# Mutating a nanobody against a DUF488 domain-containing protein

The target is a DUF488 domain-containing protein from an uncultured bacterium.

Target sequence: MLRSKCILSEKEESDWLRVSIMSRHTLKDWKTPDKRITPELYDSHLTEFAPLPAMVWKYYRDEIDFETYKAEYLEHLKENVKEKVIDLISLAMKIDITLLCIEESPEFCHRKILAEYAHELAQELMVGMKVEIR

Starting nanobody, numbered sequentially rather than by an antibody scheme: QVQLQESGGGLVEAGGSLRLSCLGSGLFSSLYPVGWFRQAPGKEREFVASINSGGSGTNYADSVKGRFTISRDNAKNTVYLQMSSLKPEDTAVYYCAGVRLYTDVVWGQGTQVTVSS

All structures here are computer models, and the binding outcomes drawn from them are predicted, not measured.

## 1. G35E

With G35E in CDR1, computed binding goes down sharply from the starting design, our initial reference. The binder's Gly35 only grazes target Trp16, and the glutamate variant cannot be placed reliably. Burying a charge beside an aromatic ring is a likely cost.

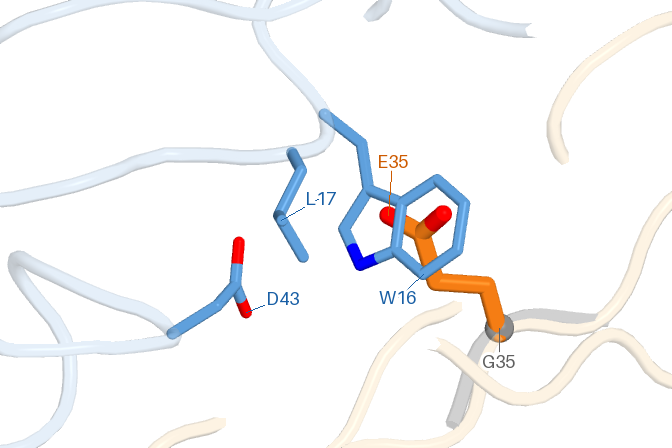
G35E overlaid on the reference pose, with the old residue in gray, the new in orange, and target Trp16, Leu17 and Asp43 in blue. Here and below, any dashes link polar atoms that lie close in one sampled model; the text goes by what most predictions agree on, which may be fewer bonds.

## 2. N52S

The CDR2 mutation N52S is predicted to be harmful. In the reference, Asn52 hydrogen-bonds to the backbone of target Pro39 and rests against Asp43. Serine is also polar but may be too short to reach that backbone, although the variant's pose is too uncertain to confirm this.

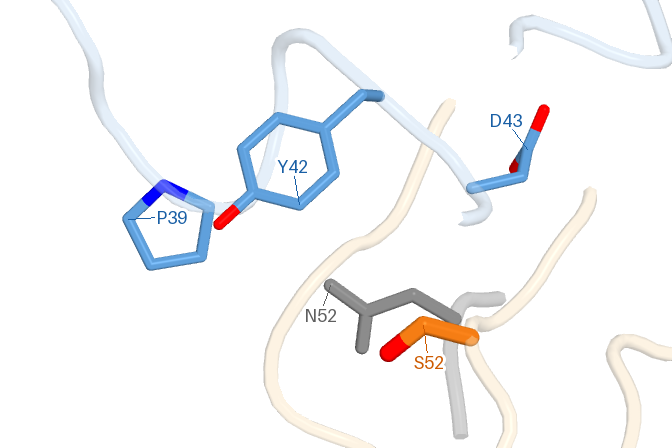
N52S with target Pro39, Tyr42 and Asp43.

## 3. G35Y

G35Y underperforms badly in silico. Glycine's faint contact with target Trp16 gives way to a complex with no dependable arrangement. Tyrosine's large, rigid ring may not fit the space beside the tryptophan.

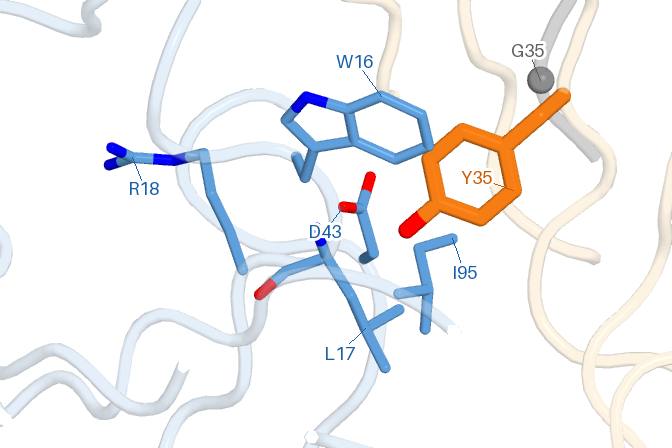
G35Y among target residues including Trp16, Leu17 and Ile95.

## 4. S50D

For S50D in CDR2, predicted binding is greatly reduced. The binder's Ser50 lies against target Trp16. The variant has no trustworthy pose, but aspartate would plausibly lose water next to that ring while bringing negative charge toward target Asp43.

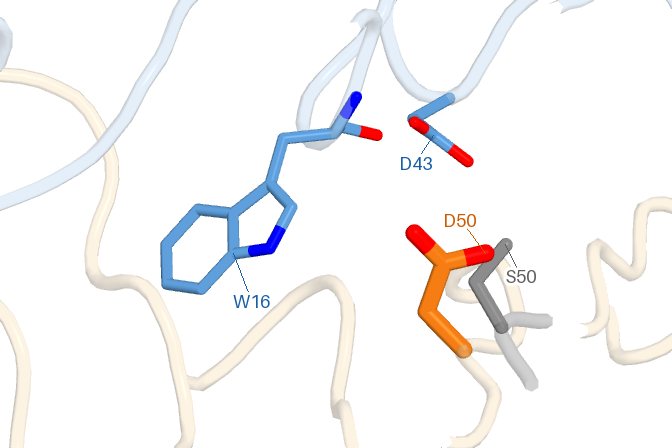
S50D with target Trp16 and Asp43.

## 5. N52L

N52L sends computed binding far down, leaving the nanobody's placement unresolved. Leucine resembles asparagine in size, but its side chain cannot hydrogen-bond to the backbone of target Pro39. This suggests that filling the space is not enough here.

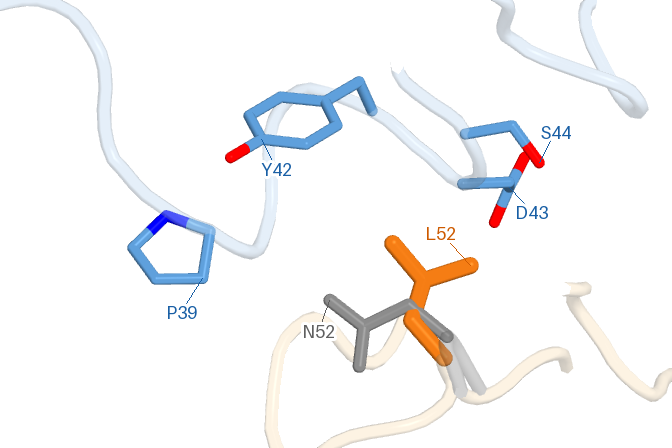
N52L overlaid on the reference pose, near target Pro39, Tyr42 and Asp43.

## 6. G35P

The G35P mutation is predicted to be very harmful. No reliable model shows what becomes of the light contact with target Trp16. Proline is nonpolar, but it restricts the backbone and removes an amide hydrogen, which could distort this part of the nanobody.

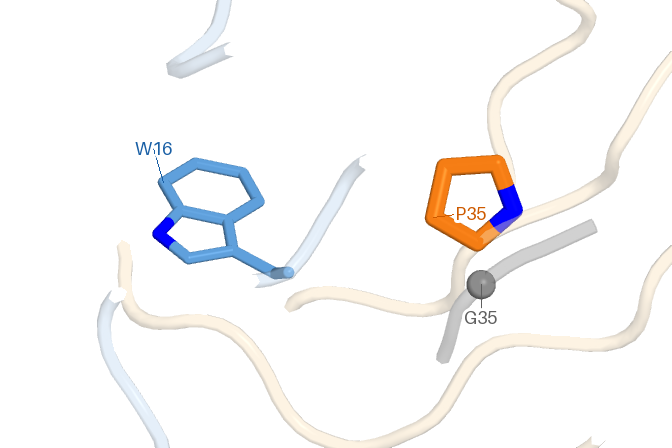
G35P beside target Trp16.

## 7. T58N

With T58N in CDR2, predicted binding is strongly reduced. The binder's Thr58 only brushes target Lys11 and Glu40, and the variant has no well-defined pose. Such marginal contacts do not explain so large a loss.

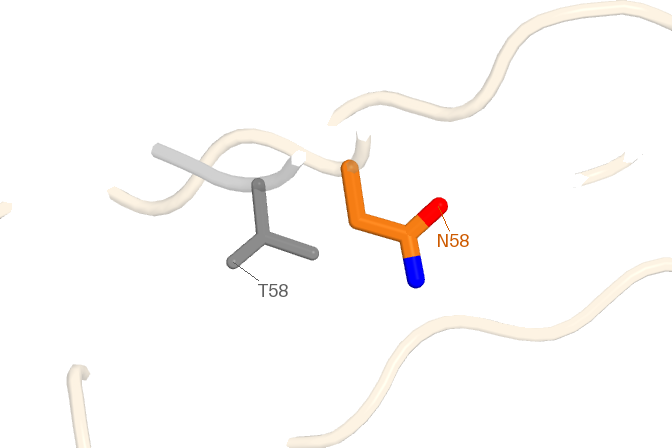
T58N, with no target residue close enough to be drawn.

## 8. G35S

G35S underperforms the reference by a wide margin in silico. Even this small addition near target Trp16 leaves the complex uncertain. Bulk alone is an unlikely cause, and a polar hydroxyl may be poorly suited to these nonpolar surroundings.

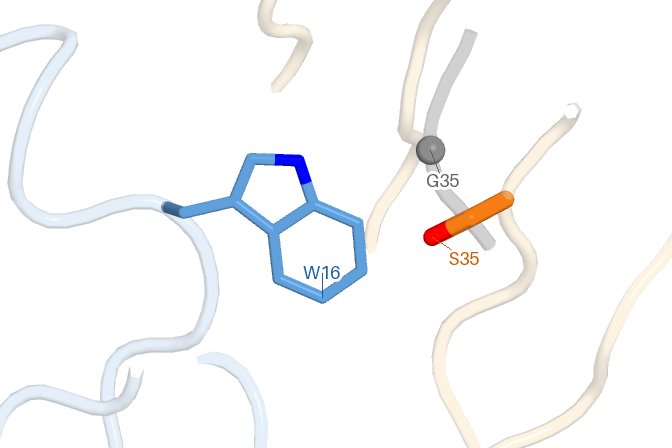
G35S beside target Trp16.

## 9. Y102K

Computed binding goes down steeply with Y102K in CDR3. The binder's Tyr102 lies against target Leu46, Glu48, Phe49 and Asp87, and hydrogen-bonds to Glu48. Lysine could in principle pair with the acidic residues, yet no convincing pose emerges. The patch appears to favor a broad ring over a flexible, charged chain.

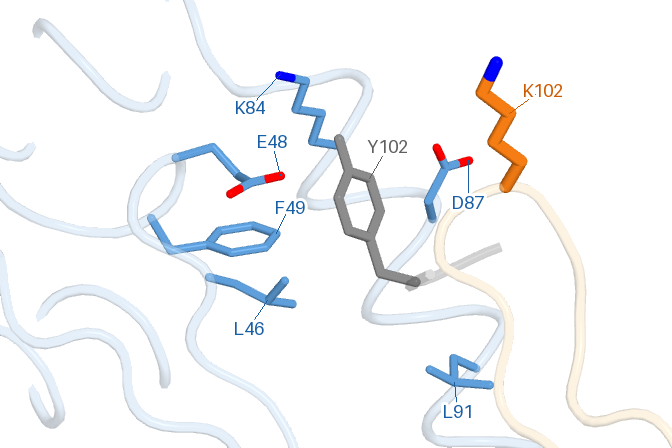
Y102K overlaid on the reference pose, with target residues including Leu46, Glu48, Phe49 and Asp87.

## 10. L101A

With L101A in CDR3, predicted binding is improved, and this variant replaces the starting design as the reference. Leu101 has no consistent contact with the target, whereas Ala101 lightly touches target Leu17, Leu46 and Leu91.

Elsewhere, binder Asn59 gains a hydrogen bond to the backbone of target Glu12. Binder Val99 loses contact with target Leu91, and binder Tyr102 loses both its packing and its hydrogen bond with target Glu48. The smaller side chain may let the loop settle more comfortably, but this mix of gains and losses does not clearly explain the improvement.

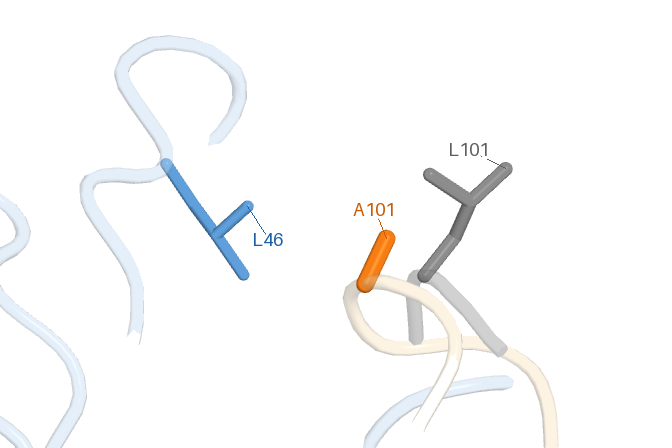
L101A with target Leu46.

## 11. N52H

Added to L101A, N52H is predicted to be highly harmful. In this reference, Asn52 hydrogen-bonds to the backbones of target Pro39 and Tyr42 while touching Asp43. The histidine variant cannot be positioned with confidence. Its ring can form hydrogen bonds, but probably not with the geometry of the smaller amide.

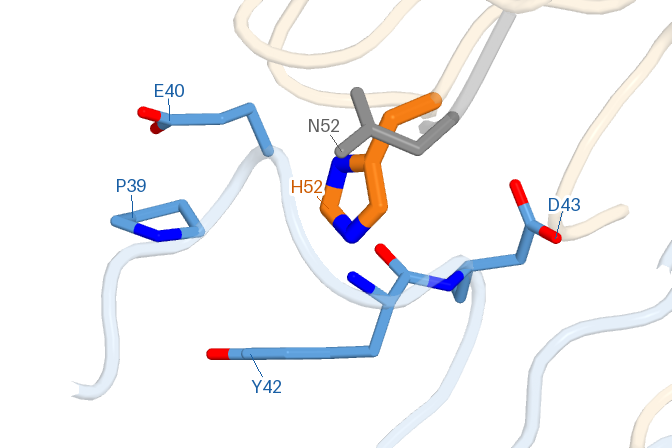
N52H overlaid on the reference pose, near target Pro39, Tyr42 and Asp43.

## 12. V105Q

The CDR3 mutation V105Q underperforms heavily in silico. The binder's Val105 nestles against target Leu91, Lys94 and Ile95, whose side chains offer a largely hydrocarbon surface. The variant yields no dependable complex, plausibly because glutamine puts a longer, polar group where a compact, nonpolar one fits.

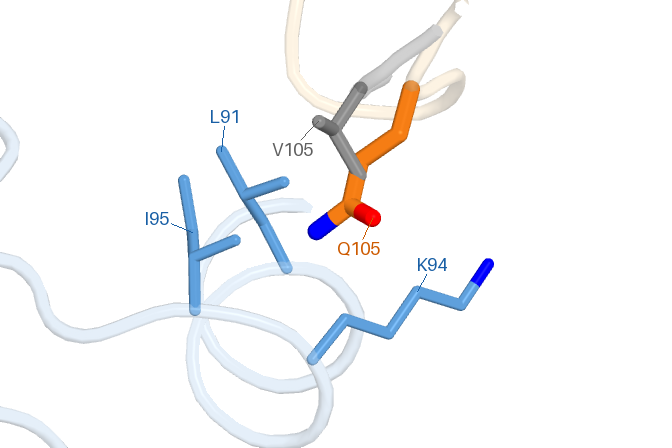
V105Q with target Leu91, Lys94 and Ile95.

## 13. G35L

Computed binding goes up with G35L, which joins L101A in the reference. Where glycine merely skims target Trp16, Leu35 packs against it. Binder Ser50 and Val99 give up their contacts with that tryptophan, and Val99 regains target Leu91. Binder Asp104 recovers the salt bridge to target Lys94 seen in the starting design, and framework residue Trp107 now meets target Ile95.

Compare glutamate, tyrosine, proline and serine at this position. Leucine seems to supply nonpolar surface of a suitable shape without constraining the backbone. However, those variants all lack L101A, so leucine's benefit could depend on that mutation.

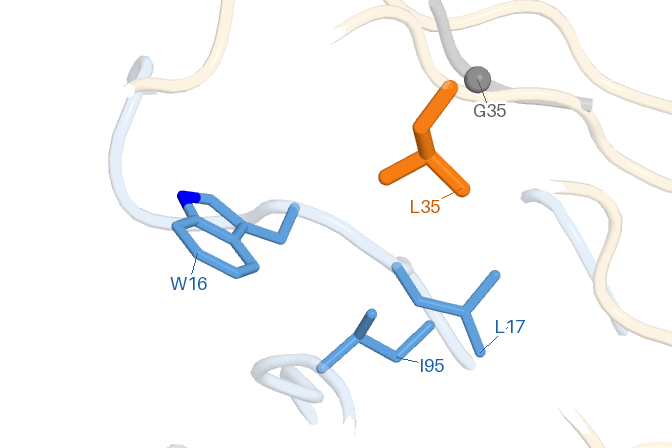
G35L with target Trp16, Leu17 and Ile95.

## 14. N52K

When N52K is added to the double mutant, predicted binding is severely reduced. Asn52 again bonds to the backbones of target Pro39 and Tyr42, while the variant's placement is unreliable. Lysine is probably too long to preserve those bonds, and any attraction to target Asp43 appears not to compensate.

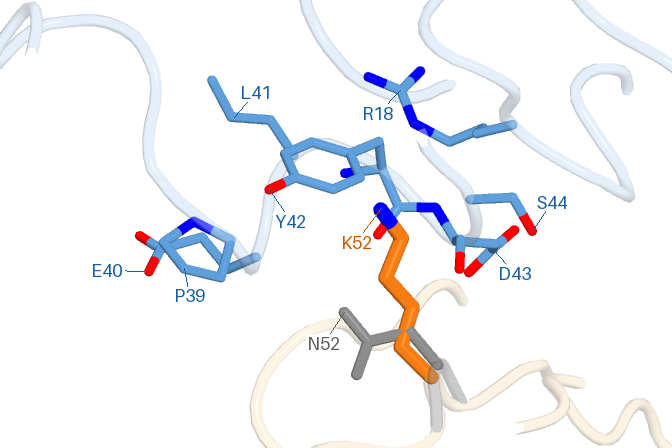
N52K overlaid on the reference pose, with target residues including Pro39, Tyr42 and Asp43.

## 15. S56Y

S56Y, in CDR2, underperforms the reference in silico. The binder's Ser56 sits against target Glu40, whereas Tyr56 leans on Pro39. Contact with target Ile95 also passes from binder Trp107 to Leu35. The larger ring may nudge the whole nanobody, though these exchanges do not establish why the prediction worsens.

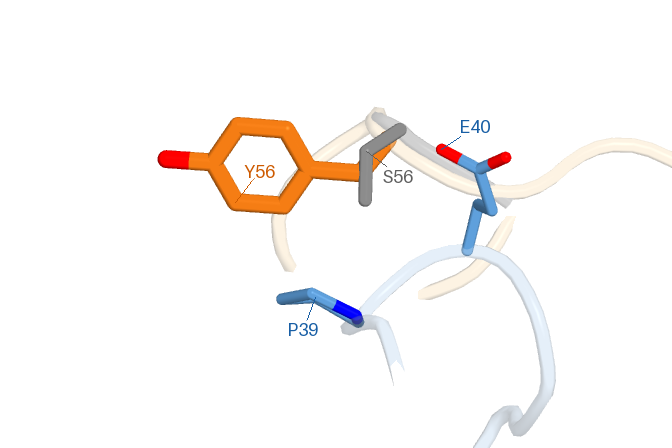
S56Y with target Pro39 and Glu40.

## The final design and what the target favors

The best design carries L101A and G35L. It far outperforms the starting nanobody in silico, and its interface is modelled with confidence.

Final sequence: QVQLQESGGGLVEAGGSLRLSCLGSGLFSSLYPVLWFRQAPGKEREFVASINSGGSGTNYADSVKGRFTISRDNAKNTVYLQMSSLKPEDTAVYYCAGVRAYTDVVWGQGTQVTVSS

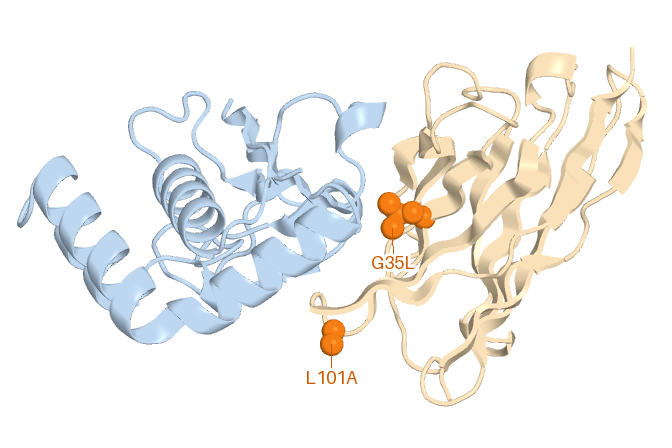
The final complex, with the target in pale blue, the binder in pale orange, and the G35L and L101A side chains as orange spheres.

The predictions favor a nonpolar core around target Trp16, formed by binder Leu35, Phe37 and Phe47. At position 35, leucine is preferred, at least alongside a small alanine at 101, while charged, polar, bulky aromatic and backbone-restricting replacements fare poorly in the starting design. Binder Val99, Val105 and Trp107 extend the nonpolar contact across target Leu17, Leu91 and Ile95, with binder Asp104 pairing with target Lys94 nearby.

Around this core, the models favor asparagine at binder position 52, where its amide reaches the backbone of target Pro39 and Tyr42, and tyrosine at 102, against target Leu46 and Glu48. They also favor keeping the binder's small Ser56 and its Thr58. They argue against replacing Asn52, placing an acid at 50 or a long polar side chain at 105, and introducing lysine at 52 or 102 simply because acidic target residues lie close by.